Mutations in a nanobody designed against a cyanobacterial tetratricopeptide repeat protein

Target, a tetratricopeptide repeat protein from Cyanophyceae: MHCLAIIYANQGDVEKAIAFYQQSLELKEKIGDVQGKTATFAMLGQLLAAQGDFDQALNYLQQSLKILQHLRSPDAEIVKEIIAEVEQMDGDRKFARGI

Starting nanobody, numbered sequentially along the chain: QVQLQESGGGLVQAGGSLRLSCAASGNSFRLNVVGWYRQAPGKERELVASIYPLGSTNYADSVKGRFTISRDNAKNTVYLQMNSLKPEDTAVYYCAAGFAFGRSGGGLLESDYAYWGQGTQVTVSS

This is the structural model for those sequences.
Amino acid sequence: MHCLAIIYANQGDVEKAIAFYQQSLELKEKIGDVQGKTATFAMLGQLLAAQGDFDQALNYLQQSLKILQHLRSPDAEIVKEIIAEVEQMDGDRKFARGI
Amino acid sequence: QVQLQESGGGLVQAGGSLRLSCAASGNSFRLNVVGWYRQAPGKERELVASIYPLGSTNYADSVKGRFTISRDNAKNTVYLQMNSLKPEDTAVYYCAAGFAFGRSGGGLLESDYAYWGQGTQVTVSS
């Protein structure tokens, strides 16, 4: 249930929140809820980027983008901007580590 | 950077409604997670509601079903519609903004919010 992920996130347990969103994604996949998947992918992408897992974040954000483009949703532009920000964060992290 | 201005607070009878507004200047809210926090006298500041760039929302249990957060990117404004108000909702309400892609929390922790308004008082009389 999405409410449980929100409850754990509010308690500061982001790892449990991610796990609950991943479980929600599995359910939405099984029941064919395409629109519900876009919100779940975007939320997972945002949480994983906050944890510094930019590769997984981008993977989820690209999946959200693909669905939104198929739906011709104007939210596709917002997701493209989020992806660009995550790519910049990833590049900055890699530059700092290479110094 | 982002400067935030809350409006819409005031005195209202229990059972009534108010709509708070949080207008941004300087930069767009488009990529921000935006949260409403409140602090009652003698209590810690708590998250009331938050909204992410793609419209996903988060609510405290105490306000779920009564409060609705929304955003209007064209007006660079976030709203909190507060219905069925109770005396327990009396507090200073703060608008806060951050990037969900910053460090830990992903917009779920108070420390994820870099920009804060000055607050607006909501008082609910019995």

All structures and effects described here came from computational prediction, and no binding was measured.

Step 1. Three nanobody mutations were combined: tyrosine 52 to tryptophan in CDR2, and phenylalanine 101 to tryptophan and leucine 108 to glutamate in CDR3. The variant was predicted to bind worse than the starting design, which remained the incumbent. Neither had a reliable pose, so contacts could not explain the difference.

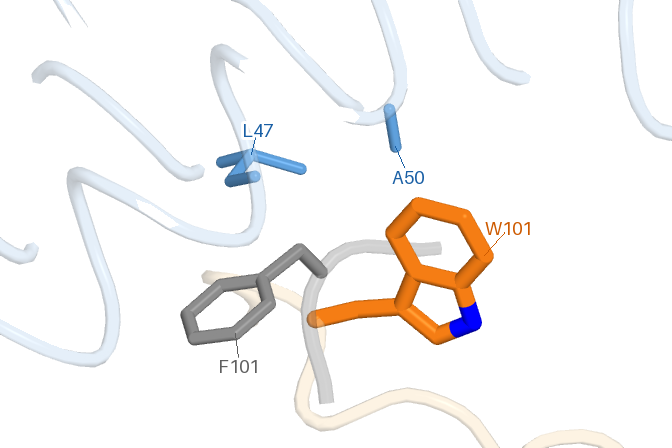
Phenylalanine 101 to tryptophan near target Leu47 and Ala50, with the old side chain gray, the new one orange and target residues blue. The close-ups each come from a single predicted structure, whose polar contacts are dashed; some don't hold up in repeat predictions, and the text doesn't count them.

Step 2. Mutating serine 56 to tryptophan in CDR2 left computed binding about the same. The large aromatic ring did not settle the nanobody into a defined position, and serine was retained.

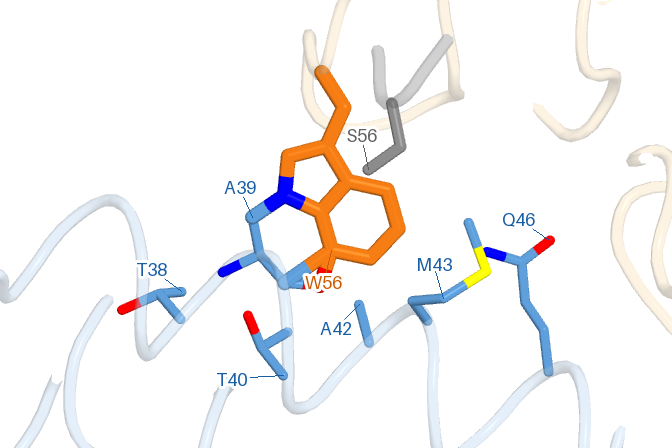
Serine 56 to tryptophan, with target Ala39, Thr40, Ala42 and Met43.

Step 3. Glycine 106 to valine, in CDR3, made no appreciable difference to the calculation. Valine restricts a backbone more than glycine does, but the pose stayed uncertain and the mutation was dropped.

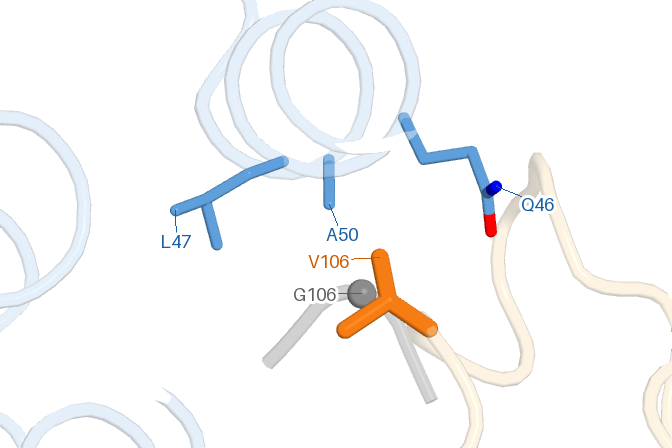
Glycine 106 to valine, with target Gln46, Leu47 and Ala50.

Step 4. Tyrosine 59 to valine in CDR2 was combined with phenylalanine 101 to isoleucine and glycine 105 to methionine in CDR3. Predicted binding was essentially unchanged. These aliphatic replacements yielded no dependable pose, and the starting design stayed in place.

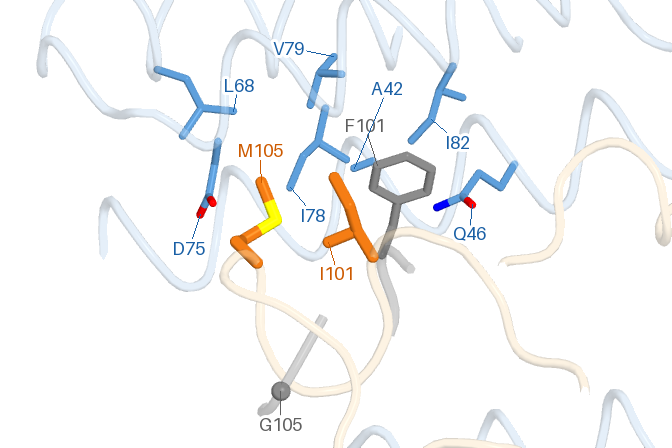
Phenylalanine 101 to isoleucine and glycine 105 to methionine, with target Ala42, Gln46, Ile78 and Ile82.

Step 5. Phenylalanine 101 to glycine was predicted to boost binding, and this variant became the incumbent. A defined pose emerged, with Gly101 lightly grazing target Gln46, Ala49, Ala50 and Met89. Since glycine offers almost no packing surface, the benefit probably came from letting CDR3 approach the helices closely or adopt a different backbone shape.

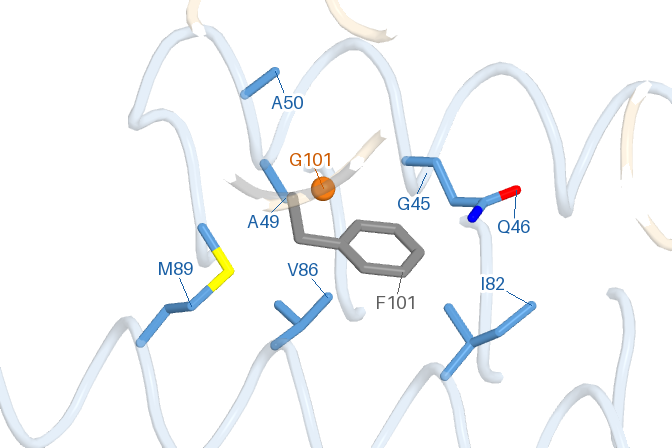
Phenylalanine 101 to glycine, with target Gln46, Ala49, Ala50 and Met89.

Step 6. With aspartate 112 mutated to glycine in CDR3, computed binding went down sharply. Asp112 had made no persistent contact with the target, yet the pose became unreliable without it. The contacts did not explain this, although the aspartate may have supported the loop's shape. It was retained.

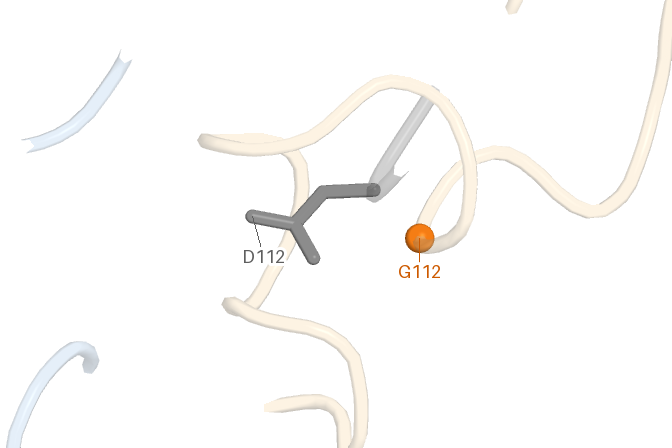
Aspartate 112 to glycine, with no target residue close enough to be drawn.

Step 7. Leucine 108 to arginine was strongly disfavored by the calculation and was discarded. Leu108 had packed against target Ala9, Tyr21 and Leu47, whereas the arginine variant had no defined pose. This largely nonpolar patch probably accommodated a long, charged side chain poorly.

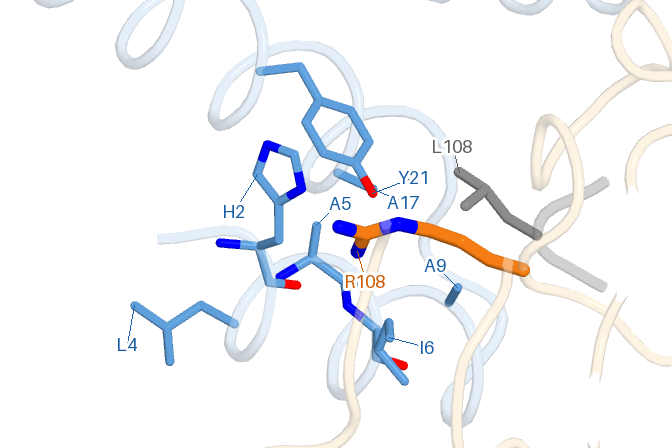
Leucine 108 to arginine, with target Ile6, Ala9, Ala17 and Tyr21.

Step 8. Arginine 30 to lysine in CDR1, threonine 57 to leucine in CDR2 and arginine 103 to glutamate in CDR3 were introduced together. The modelled interface deteriorated severely, and the incumbent stood. Arg30 had formed a salt bridge with target Glu81, the Thr57 backbone had hydrogen-bonded to target His2, and Arg103 had brushed target Ala50. Lysine preserved a positive charge and glutamate reversed one, but the loss of the pose could not be assigned to any single mutation.

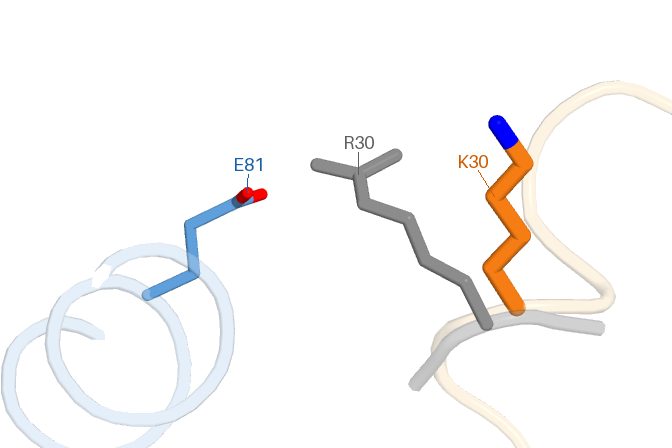
Arginine 30 to lysine, with target Glu81.

Step 9. The variant carrying leucine 108 to valine was predicted to bind worse, and the mutation was not kept. The pose again became uncertain, though the penalty was smaller than with arginine. Valine is nonpolar but shorter, suggesting that the patch at target Ala9, Tyr21 and Leu47 needed leucine's reach as well as its hydrophobicity.

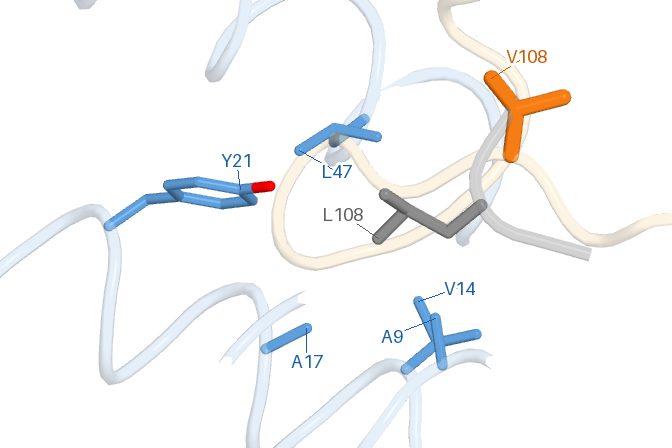
Leucine 108 to valine, with target Ala9, Tyr21 and Leu47.

Step 10. Tyrosine 52 to valine was predicted to diminish binding greatly. The tyrosine had rested on target Met43, and no reliable pose survived its replacement. Aromatic rings pack well against methionine, and valine probably could not cover the same surface. Tyr52 was retained.

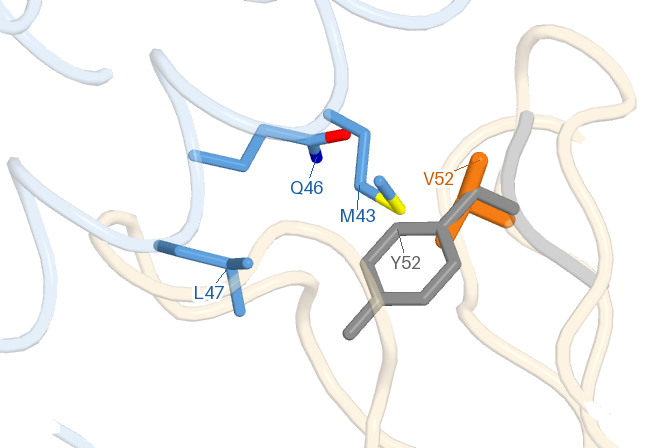
Tyrosine 52 to valine, with target Met43, Gln46 and Leu47.

Step 11. On mutation of glycine 101 to valine, computed binding fell steeply, so glycine stayed. The pose that had placed this residue beside target Gln46, Ala49, Ala50 and Met89 was lost. Phenylalanine, tryptophan and isoleucine had also appeared here only in designs without a settled pose, consistent with little room for a side chain or a need for glycine's flexibility.

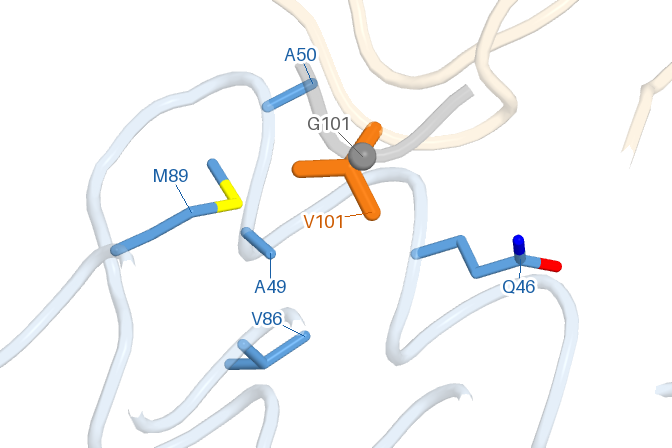
Glycine 101 to valine, with target Gln46, Ala49, Ala50 and Met89.

Step 12. Phenylalanine 99 to asparagine, in CDR3, was favored by the calculation and carried forward. Neither residue contacted the target consistently. Elsewhere, nanobody Ala100 lost its packing on target Gln46, and the Ser104 backbone lost its hydrogen bond to target Gln51. The contacts therefore did not account for the gain; a small polar residue may have suited the loop better.

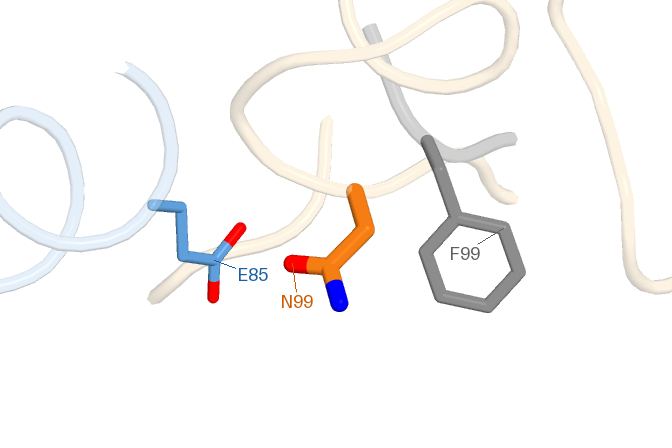
Phenylalanine 99 to asparagine, with target Glu85.

Step 13. Serine 104 to arginine, also in CDR3, had little effect on predicted binding. Neither residue held a steady contact, so the added length and charge apparently found no partner on the target. The incumbent kept its serine.

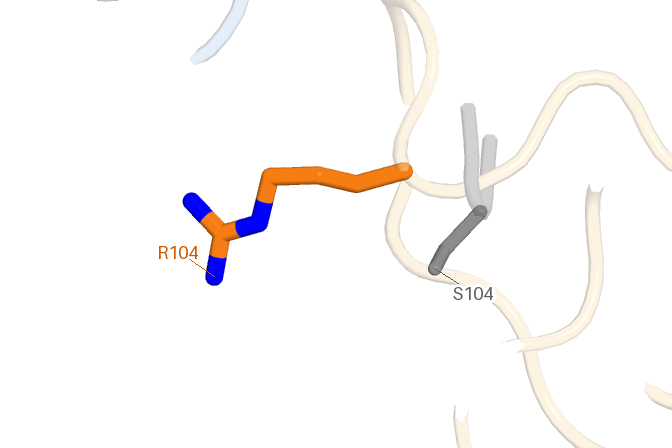
Serine 104 to arginine, with no target residue near enough to be shown.

Step 14. Serine 56 to tyrosine in CDR2 was combined with glycine 102 to arginine and serine 111 to glycine in CDR3. The modelled interface improved greatly, and the variant became the incumbent. Ser56 had hydrogen-bonded to the backbone of target Ala39 and packed on Met43; Tyr56 gave up that bond but spread across target Tyr21, Ala39, Thr40 and Met43. Arg102 packed on target Met89, where glycine had only skimmed Ala50 and Met89. Position 111 made no steady contact before or after.

The pose also shifted. Nanobody Leu54 gained packing on target Ala42, framework Asp61 reached target Met1, and Asn99 formed a hydrogen bond to target Glu85. Nanobody Lys64 and Leu109 lost contact with target Cys3 and Val14, respectively. Broader packing plausibly contributed, but no mutation was tested alone, and tryptophan 56 had been neutral in the starting design.

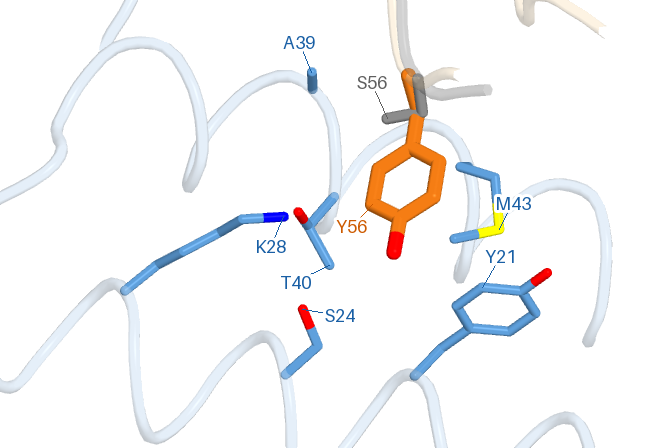
Serine 56 to tyrosine, with target Tyr21, Ala39, Thr40 and Met43.

Step 15. Tyrosine 52 to phenylalanine, leucine 54 to aspartate and asparagine 99 to proline were applied together. The variant was predicted to bind far worse and was discarded. Its pose was undefined, whereas Tyr52 had packed on target Met43, Asn99 had bonded to target Glu85, and Leu54 had nestled among target Ala39, Ala42, Asp75, Ile78 and Val79. Aspartate would put a negative charge in a mostly nonpolar site beside Asp75, and proline cannot donate a hydrogen bond. Either could have mattered, as could the missing tyrosine hydroxyl.

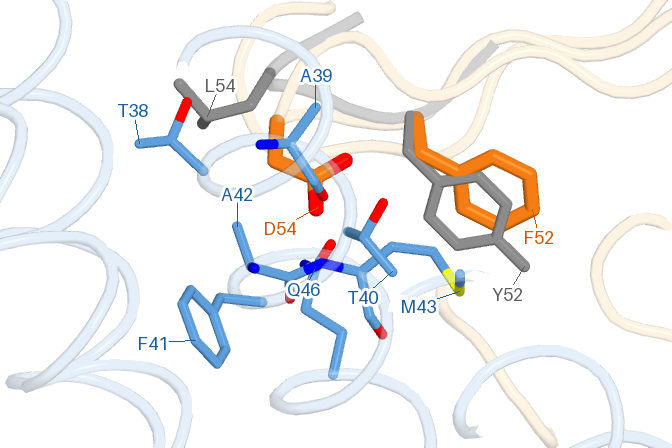
Leucine 54 to aspartate and tyrosine 52 to phenylalanine, with target Ala39, Ala42, Met43 and Gln46.

Step 16. Arginine 30 to isoleucine, tyrosine 52 to serine and proline 53 to alanine together sent computed binding sharply down. The incumbent was kept, as the variant had no reliable pose. The mutations removed the charge that paired with target Glu81, the ring on target Met43, and the rigid CDR2 proline that packed on target Gln46 and Ile82. Their separate costs were not resolved.

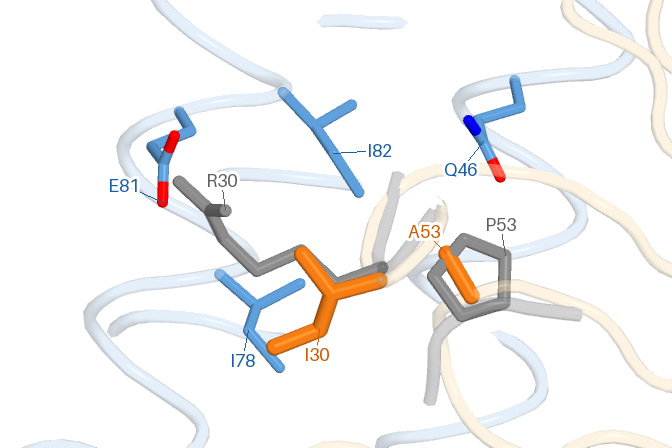
Proline 53 to alanine and arginine 30 to isoleucine, with target Gln46, Ile78, Glu81 and Ile82.

Step 17. Leucine 54 to phenylalanine was heavily disfavored by the calculation and was not adopted. The pose that had seated leucine among target Ala39, Ala42, Asp75, Ile78 and Val79 became uncertain. Hydrophobicity alone appeared insufficient, and the rigid ring was probably too large or too flat for this site.

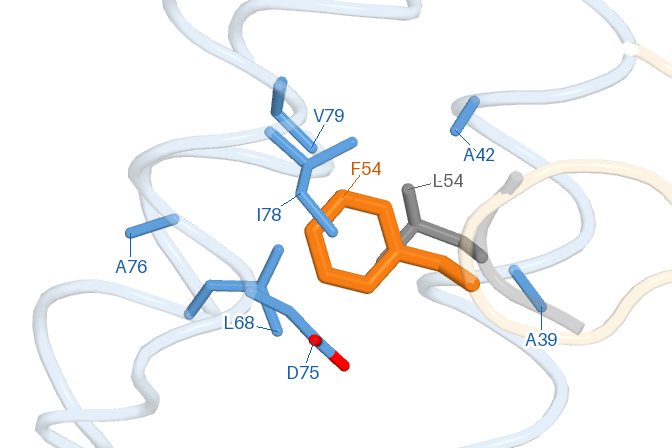
Leucine 54 to phenylalanine, with target Ala39, Ala42, Asp75, Ile78 and Val79.

The best design was that of step 14, which had a confidently modelled interface and was predicted to bind far better than the start. It carried the new residues Tyr56, Asn99, Gly101, Arg102 and Gly111.

Final sequence: QVQLQESGGGLVQAGGSLRLSCAASGNSFRLNVVGWYRQAPGKERELVASIYPLGYTNYADSVKGRFTISRDNAKNTVYLQMNSLKPEDTAVYYCAAGNAGRRSGGGLLEGDYAYWGQGTQVTVSS

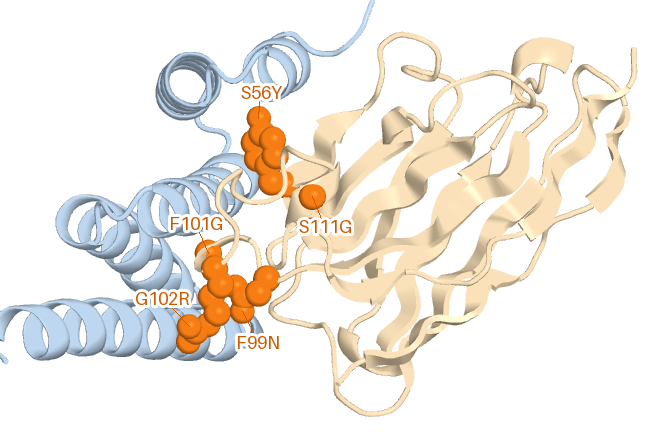
The final complex, with the target pale blue, the nanobody pale orange and side chains differing from the start shown as orange spheres.

Overall, the predictions favored well-fitted nonpolar packing on the target's helices. Single mutations supported leucine at nanobody position 54, between target Ala42 and Ile78; tyrosine at 52, on target Met43; and leucine at 108, on target Ala9, Tyr21 and Leu47. They also favored glycine at 101, whose backbone hydrogen-bonded to that of target Ala50 in the final model. Nanobody Pro53, Tyr56 and Arg102 extended the packing, although their contributions were not isolated.

Polar contacts complemented this packing in the model. Nanobody Arg30 and Asn99 met the acidic target residues Glu81 and Glu85, Asn58 hydrogen-bonded to target Tyr21, and framework Asp61 engaged the start of the target chain. The predictions argued against bulk at nanobody position 101, an aromatic ring at 54, a small residue at 52, a charged or shorter side chain at 108, and replacing Asp112 with glycine despite its lack of steady target contact.